An arginine stands out among the residues of this site, sharing a helix with a histidine and a leucine, so that charge, a ring and a nonpolar side chain lie close together. The target is the N-terminal Ras-GEF domain of Ras guanine nucleotide exchange factor I from Dictyostelium discoideum, and the binder is an antibody Fv. All structures and binding changes here are computed rather than measured, and may be mistaken.

Target sequence: LGPQVKAASLNKLVILLTPENNHDLEYTKTFLLMYQSFTTPEILLQKLIQRYHVPQKAGQSVAEWRQRSTHIQLRVLNVLKTWIKDYFSDFSEKLILAIKSLLESMRQTGNMSYAKVISDALNSGL

Starting Fv: VH: QITLKESGPTLVKPTQTLTLTCTVSGFSLTEYDVNWIRQPPGKALEWLGVIWDNGKTDYNAAFMSRLTITKDNSKNQVVLTMNNMDPVDTATYYCARINLDLGSILIDYWGQGTLVTVSS VL: DIQMTQSPSSLSASVGDRVTITCKASQDISGWLAWYQQKPGKAPKLLIYDAKNRYTGVPDRFSGSGYGTDFTFTISSLQPEDIATYFCQQNYSYPWTFGQGTKLEIK

Co-folded model of the target and the binder:
Amino acid sequence: LGPQVKAASLNKLVILLTPENNHDLEYTKTFLLMYQSFTTPEILLQKLIQRYHVPQKAGQSVAEWRQRSTHIQLRVLNVLKTWIKDYFSDFSEKLILAIKSLLESMRQTGNMSYAKVISDALNSGL
Amino acid sequence: QITLKESGPTLVKPTQTLTLTCTVSGFSLTEYDVNWIRQPPGKALEWLGVIWDNGKTDYNAAFMSRLTITKDNSKNQVVLTMNNMDPVDTATYYCARINLDLGSILIDYWGQGTLVTVSS
Amino acid sequence: DIQMTQSPSSLSASVGDRVTITCKASQDISGWLAWYQQKPGKAPKLLIYDAKNRYTGVPDRFSGSGYGTDFTFTISSLQPEDIATYFCQQNYSYPWTFGQGTKLEIK
């Protein structure tokens, strides 16, 4: 993809990065190495946070929605963990505050295992 | 060292309620999840349900009407309660930790299991 | 419920052989599949998660592949300590379900 990726194309790339079905760890590594050629850390984080809040589809039961949400959220967590641990220099103070805000949201909704993944990664980078 | 250990009765009569306790060590129940899985003699493992770190539960629908999983974070204990036991419920019962650290759902540490026999 | 069907049910091979075990899901589970090793009288041990990722500390000779409904577990060079029953498990949809297992023996 070229350096000026349209917003709709970036959404598709983020979905491929955080797929509910296919989990490609090598794709994640390559993406995180190369993404600044076509977007910014600020926009990527925004898209990952958006991806984390999975909307319930029309006709989808609560149980199905929760299960799908868990799968996608775990993919987002893996990307964030890898990004923070292996590419910490990409993160400005503003981005670190945004990650801390997401972390606090996880704690307030009782997702303490998710919070642990992110806080451990932040501690290793700071 | 991460360990899980199941304890409770090994013999239960039909219609009685089974209560099993999983005592964990080496990790916090506020940070990791625990599920229960059983293995009837000579058969495949059966997933019973999970209690997440926040206390929410998800159950196998086949057992949902008679199964309850609870926990006490301060005592490091997860408790399985299964009502109306029947001889077909004879199995080795395992508690096992769920690890989400790698961006997937991993059942990485298992207890040694406890055989529960349901018999007159 | 998603049925997991393994083949073969038992397998005999020599040390150094390449061993392949398959697992088929009754419906699409994408890549949400794990492989376990279980020795007699012991709890299962996790080997592979997400169909193809080796768990920490698992020797390189163990590998997995597949997507959708058809999955393969491979031991590239069988060792004496690999005698066990191997089984797959899906965590795509509740209830999570397990294959019935493949008993592996050394000739």
């Amino acid at each position: 993809l070229g350096p000026q990726v349209k917003a709709a194309s970036l959404n598709k790339l983020v979905i491929l990065l955080t797929p509910e079905n296919n989990h490609d760890l090598e794709y994640t590594k390559t993406f995180l190495l190369m993404y600044q050629s076509f977007t910014t850390p600020e926009i990527l984080l925004q898209k990952l946070i958006q991806r984390y809040h999975v909307p319930q589809k029309a006709g989808q039961s609560v149980a199905e929605w929760r299960q799908r949400s868990t799968h996608i959220q775990l993919r987002v967590l893996n990307v964030l963990k890898t990004w923070i641990k292996d590419y910490f220099s990409d993160f400005s103070e503003k981005l670190i505050l945004a990650i801390k805000s997401l972390l606090e949201s996880m704690r307030q909704t009782g997702n303490m295992s998710y919070a642990k993944v992110i806080s451990d990664a932040l501690n290793s980078g700071l | 060292q991460i360990t899980l250990k199941e304890s409770g009765p090994t013999l239960v009569k039909p219609t009685q309620t089974l209560t099993l306790t999983c005592t964990v060590s080496g990790f916090s129940l506020t940070e990791y999840d625990v599920n229960w899985i059983r293995q009837p003699p000579g058969k495949a493992l059966e997933w019973l349900g999970v209690i997440w770190d926040n206390g929410k539960t998800d159950y196998n629908a086949a057992f949902m009407s008679r199964l309850t999983i609870t926990k006490d974070n301060s005592k490091n204990q997860v408790v399985l309660t299964m009502n109306n036991m029947d001889p077909v419920d004879t199995a080795t019962y395992y508690c096992a930790r769920i690890n989400l650290d790698l961006g997937s759902i991993l059942i990485d540490y298992w207890g040694q299991g406890t055989l529960v026999t349901v018999s007159s | 419920d998603i049925q997991m069907t393994q083949s073969p049910s038992s397998l005999s091979a020599s040390v150094g052989d390449r061993v392949t075990i398959t697992c088929k899901a009754s419906q699409d589970i994408s890549g949400w599949l794990a492989w376990y090793q279980q020795k007699p009288g012991k709890a299962p041990k996790l080997l592979i998660y997400d169909a193809k990722n080796r768990y920490t500390g698992v020797p390189d000779r163990f590998s997995g592949s597949g997507y959708g409904t058809d999955f393969t577990f491979t031991i590239s060079s069988l060792q004496p300590e690999d005698i066990a029953t191997y089984f797959c498990q899906q965590n795509y949809s509740y209830p999570w379900t397990f294959g019935q297992g493949t008993k592996l023996e050394i000739k």

Binder residues carry H: (heavy) or L: (light), target residues have no prefix, and numbering is sequential along each chain. Each mutant is built on and compared with the baseline, the best design so far.

## Mutant 1

What do H:Asp53Phe, L:Lys52His and L:Tyr92Gln do to the starting Fv?

Result: Computed binding goes down, and no reliable pose emerges. In the baseline, H:Asp53 in CDR-H2 hydrogen-bonds to the backbone of Met112 and Ser113, which a phenylalanine side chain cannot do. Removing the L:Tyr92 ring from His71 may also cost something, while L:Lys52 only grazes the target.

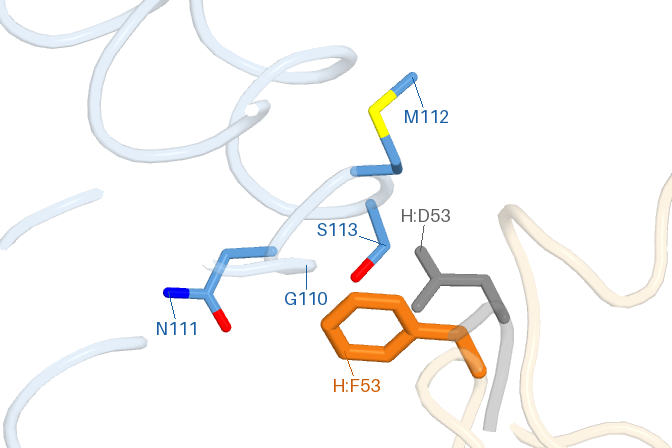
H:Asp53Phe beside Gly110, Asn111, Met112 and Ser113, with the old side chain gray, the new one orange and target residues blue. These views use one predicted model apiece and draw its polar contacts as dashes; only those that persist from model to model count as bonds in the text.

## Mutant 2

How do H:Ser104Tyr, L:Asp50Ile and L:Tyr92Gln fare?

Result: This is a far poorer predicted binder, with no dependable pose. L:Asp50 in CDR-L2 normally forms a salt bridge with Arg75 and a hydrogen bond with His23, and isoleucine can supply neither. Tyrosine may also crowd the spot where H:Ser104 brushes Leu74 and Arg75.

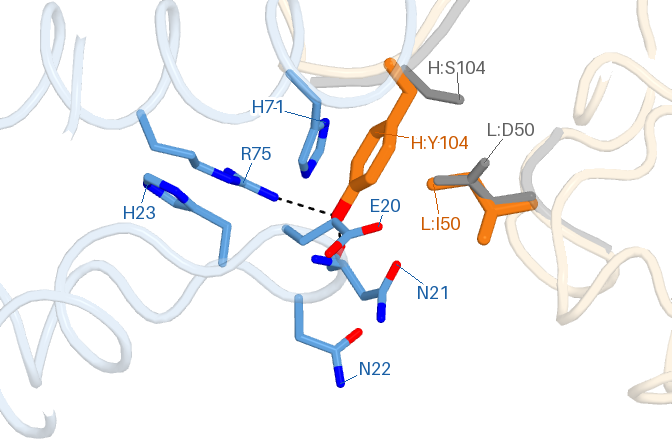
H:Ser104Tyr and L:Asp50Ile with His23, His71 and Arg75, the old binder overlaid on the new pose.

## Mutant 3

What follows from H:Gly103Ser, H:Ser104Gly and L:Ala51Thr?

Result: Predicted binding falls. The backbone of H:Gly103 hydrogen-bonds to Arg75 in the baseline, and moving the flexible glycine along CDR-H3 may disturb that geometry. L:Ala51 has no steady contact to lose, and the mutant's own contacts are uncertain.

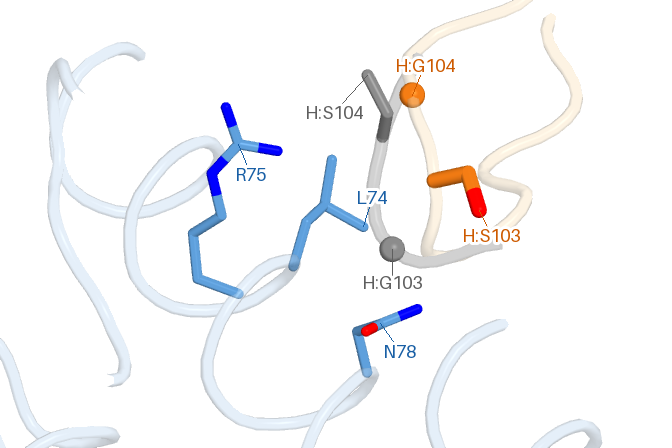
H:Gly103Ser and H:Ser104Gly near Leu74, Arg75 and Asn78.

## Mutant 4

Do H:Glu31Ser and H:Ser104Val help or hurt?

Result: Computed binding drops steeply, leaving no trustworthy pose. Serine may be too short to lie against Lys116 as H:Glu31 in CDR-H1 does, and branched valine may fit badly beside Leu74 and Arg75. Either could be responsible.

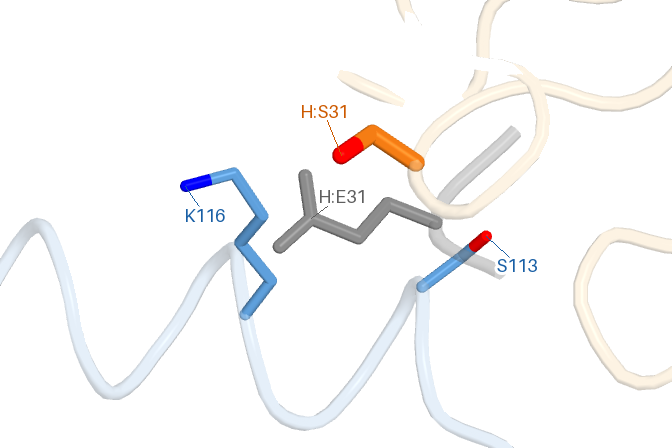
H:Glu31Ser with Ser113 and Lys116.

## Mutant 5

What happens with H:Lys56Glu and L:Asn91Ser?

Result: The mutant is probably a poorer predicted binder, and its placement is unclear. H:Lys56 has no steady target contact, and L:Asn91 bonds to His71 through its backbone, which serine also has. The contacts offer no clear explanation.

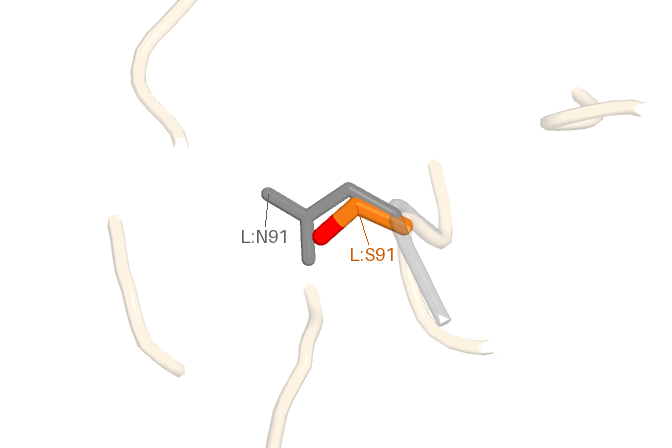
L:Asn91Ser, with no target residue near enough to draw.

## Mutant 6

Where do H:Asp53Tyr and L:Ser30Val lead?

Result: Computed binding probably goes down, without a reliable pose. As in mutant 1, a bulky ring replaces the aspartate bonded to Met112 and Ser113, suggesting that a compact hydrogen-bond acceptor suits this spot. The change at L:Ser30, which rests against Asn21, could also contribute.

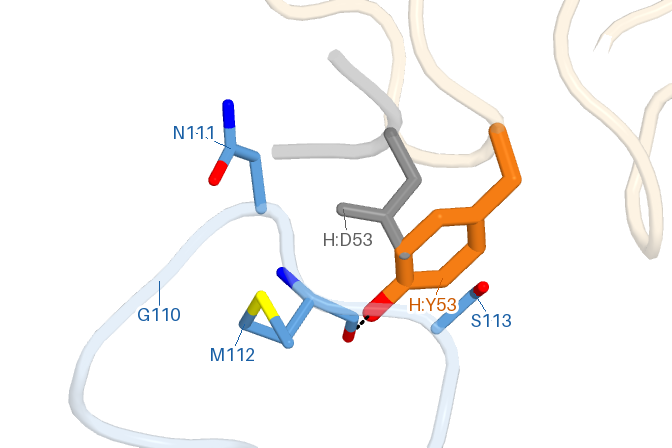
H:Asp53Tyr beside Gly110 through Ser113.

## Mutant 7

What is the effect of H:Leu100Tyr, H:Leu102Tyr and L:Asn91Ser?

Result: They make a much poorer predicted binder whose contacts cannot be assigned. In the baseline, H:Leu100 lies against Leu74 and Tyr114, and H:Leu102 skims His23, Asn78 and Lys81. Two added rings may overfill CDR-H3, though L:Asn91Ser may share the blame.

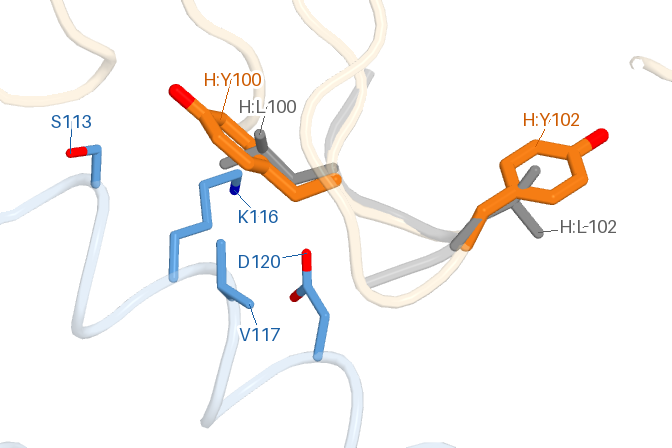
H:Leu100Tyr and H:Leu102Tyr with Ser113, Lys116, Val117 and Asp120, the old binder overlaid on the new pose.

## Mutant 8

How does H:Leu100Tyr fare when paired with L:Ser93Ala?

Result: Computed binding goes up, and both mutations enter the baseline. H:Tyr100 keeps the contacts with Leu74 and Tyr114 and also meets Ser113, so its ring and hydroxyl plausibly suit this partly polar patch. L:Ala93 only brushes Gln67, as serine does. Elsewhere, H:Asp101 gains a salt bridge with Lys81 and L:Trp32 reaches Leu74, while hydrogen bonds to Lys116 and His71 and a contact with Gln67 are lost. Neither mutation is tested alone.

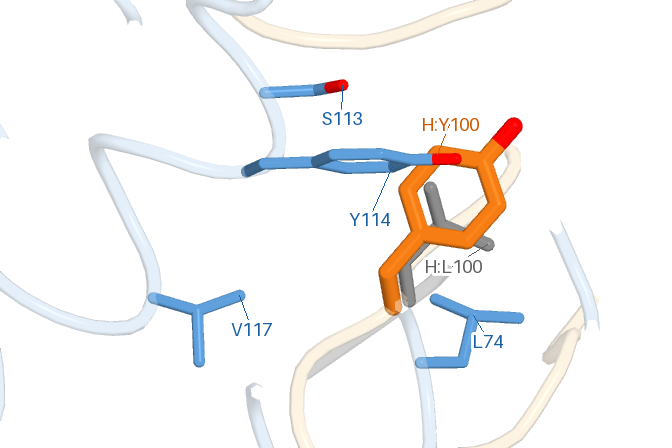
H:Leu100Tyr among Leu74, Ser113, Tyr114 and Val117.

## Mutant 9

What comes of H:Gly103His, L:Asp50Gln and L:Ala93Glu?

Result: Predicted binding falls sharply, and no convincing pose remains. Two partners of Arg75 change at once: glutamine lacks the charge of L:Asp50, and histidine may not fit where the H:Gly103 backbone approaches. Glutamate also adds charge at a position close to Gln67.

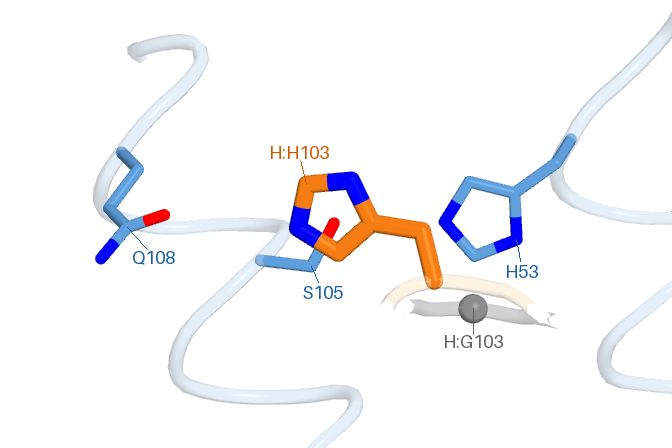
H:Gly103His with target His53, Ser105 and Gln108, the old binder overlaid on the new pose.

## Mutant 10

How do H:Glu31Asp, H:Tyr100Leu and H:Leu102Phe compare with the baseline?

Result: Computed binding is about level, so the baseline stands. H:Asp31 still meets Lys116 and adds a backbone hydrogen bond to Ser113. Leucine here touches the same residues as H:Tyr100, and H:Phe102 stays peripheral. New hydrogen bonds elsewhere, to Ser113 and Asn22, may offset the loss of the Lys81 salt bridge and the His23 hydrogen bond.

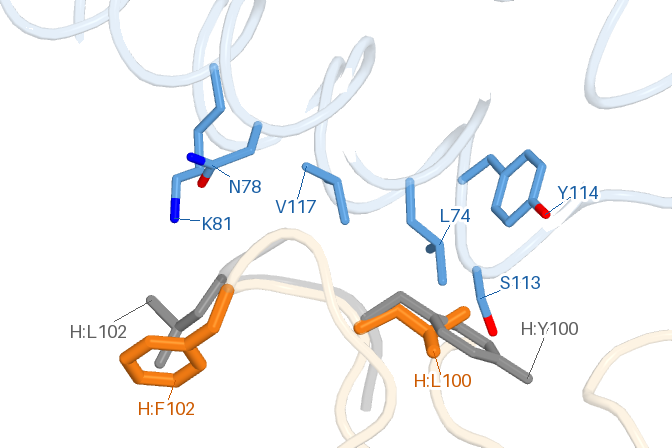
H:Tyr100Leu and H:Leu102Phe with Leu74, Asn78, Lys81, Ser113 and Tyr114.

## Mutant 11

What do H:Asn99Asp, H:Ile107Phe and L:Asn53Tyr bring?

Result: The mutant is a better predicted binder and becomes the baseline. Where L:Asn53 in CDR-L2 hardly reaches Leu25, tyrosine lies against it and hydrogen-bonds to the backbone of His23 and Leu25. A long ring with a polar tip seems well matched to this spot. Neither heavy-chain position has steady target contact before or after, but indirect contributions remain possible.

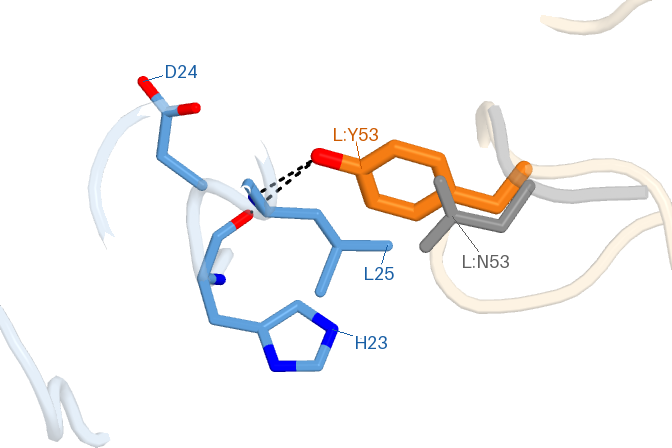
L:Asn53Tyr beside His23, Asp24 and Leu25.

## Mutant 12

Which way do L:Asp50Gln, L:Tyr92Gln and L:Ala93Thr move the prediction?

Result: Computed binding goes far down, and the pose is unresolved. The charge facing Arg75 is again removed, along with the CDR-L3 ring that rests on Gln67 and His71. Both seem likelier causes than the change at L:Ala93, which only grazes Gln67.

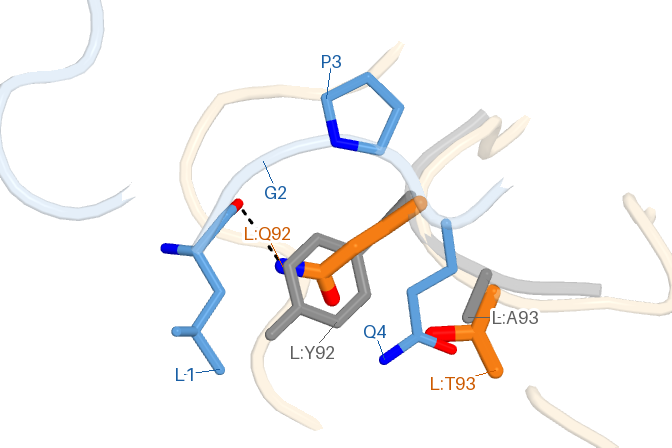
L:Tyr92Gln and L:Ala93Thr with target Leu1 through Gln4, the old binder overlaid on the new pose.

## Mutant 13

What if H:Tyr100Leu, L:Tyr53Asn and L:Tyr94Thr are combined?

Result: A poorer predicted binder emerges, and the baseline is kept. L:Asn53 still touches Leu25 but loses the hydrogen bonds to the target backbone, which supports a role for tyrosine there. Framework residue L:Tyr67 also leaves Asn21 and Asn22, although H:Asn54 gains contact with Gly110. H:Leu100 keeps the same partners, and position L:94 has no steady contact either way.

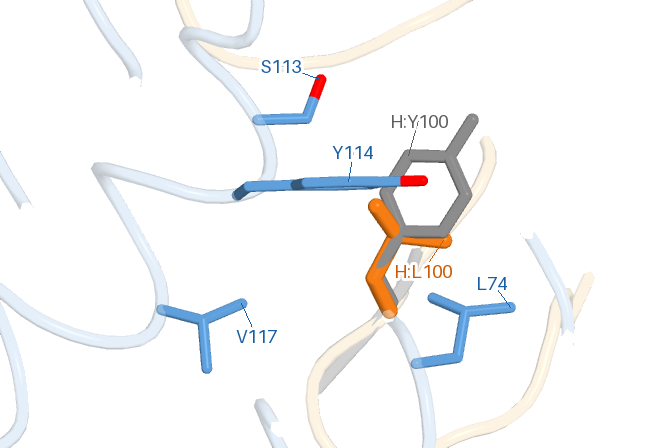
H:Tyr100Leu among Leu74, Ser113, Tyr114 and Val117.

## Mutant 14

How does the design respond to L:Tyr94Phe and L:Trp96Tyr?

Result: Computed binding rises, and both mutations are kept. Neither CDR-L3 position steadily touches the target before or after, so the effect is presumably indirect. H:Asp58 gains a salt bridge with Arg66 and L:Asp50 settles against His23, while L:Tyr67 loses Asn21.

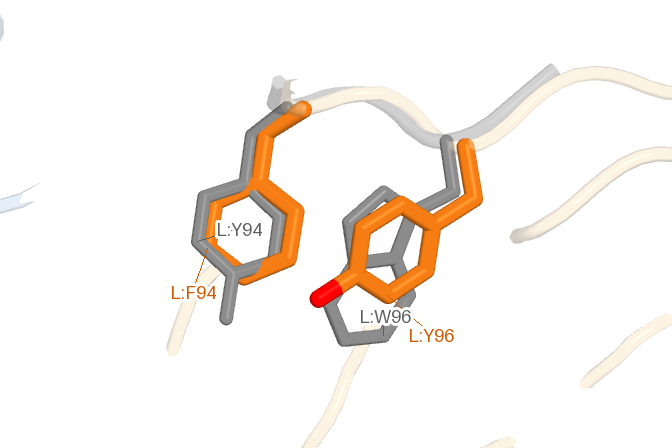
L:Tyr94Phe and L:Trp96Tyr, with no target residue near enough to draw.

## The design and its target

Mutant 14 is the best overall, a far better predicted binder than the start, with an interface modelled at moderate confidence. It carries H:Asn99Asp, H:Leu100Tyr, H:Ile107Phe, L:Asn53Tyr, L:Ser93Ala, L:Tyr94Phe and L:Trp96Tyr.

Final Fv: VH: QITLKESGPTLVKPTQTLTLTCTVSGFSLTEYDVNWIRQPPGKALEWLGVIWDNGKTDYNAAFMSRLTITKDNSKNQVVLTMNNMDPVDTATYYCARIDYDLGSILFDYWGQGTLVTVSS VL: DIQMTQSPSSLSASVGDRVTITCKASQDISGWLAWYQQKPGKAPKLLIYDAKYRYTGVPDRFSGSGYGTDFTFTISSLQPEDIATYFCQQNYAFPYTFGQGTKLEIK

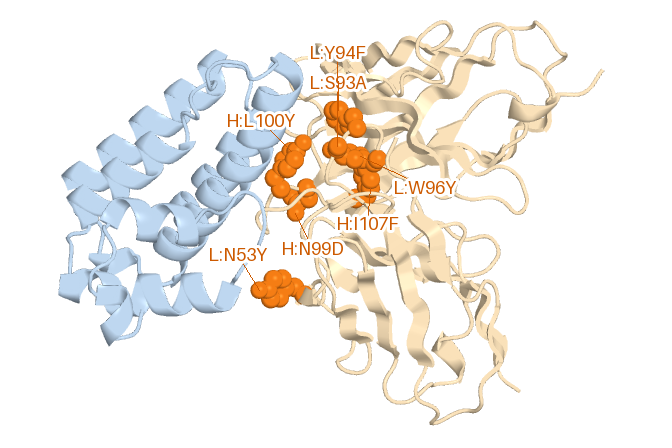
The final complex, target pale blue and binder pale orange, with side chains that differ from the start as orange spheres.

The predictions favor surrounding Arg75 with an acid at L:50, tryptophan at L:32 and glycine at H:103. They also favor aspartates at H:53 for the Met112 and Ser113 backbone, at H:58 for Arg66 and at H:101 for Lys81. Tyrosine suits L:53 against Leu25 and L:92 against His71, while the Leu74 and Tyr114 patch takes a large, mostly nonpolar side chain at H:100, tyrosine in the best design.

The predictions argue against neutralizing L:Asp50, putting a ring at H:53, replacing L:Tyr92 with glutamine, or enlarging H:Gly103 or H:Ser104. These changes are only tried alongside others, so each warning is an inference from a recurring pattern.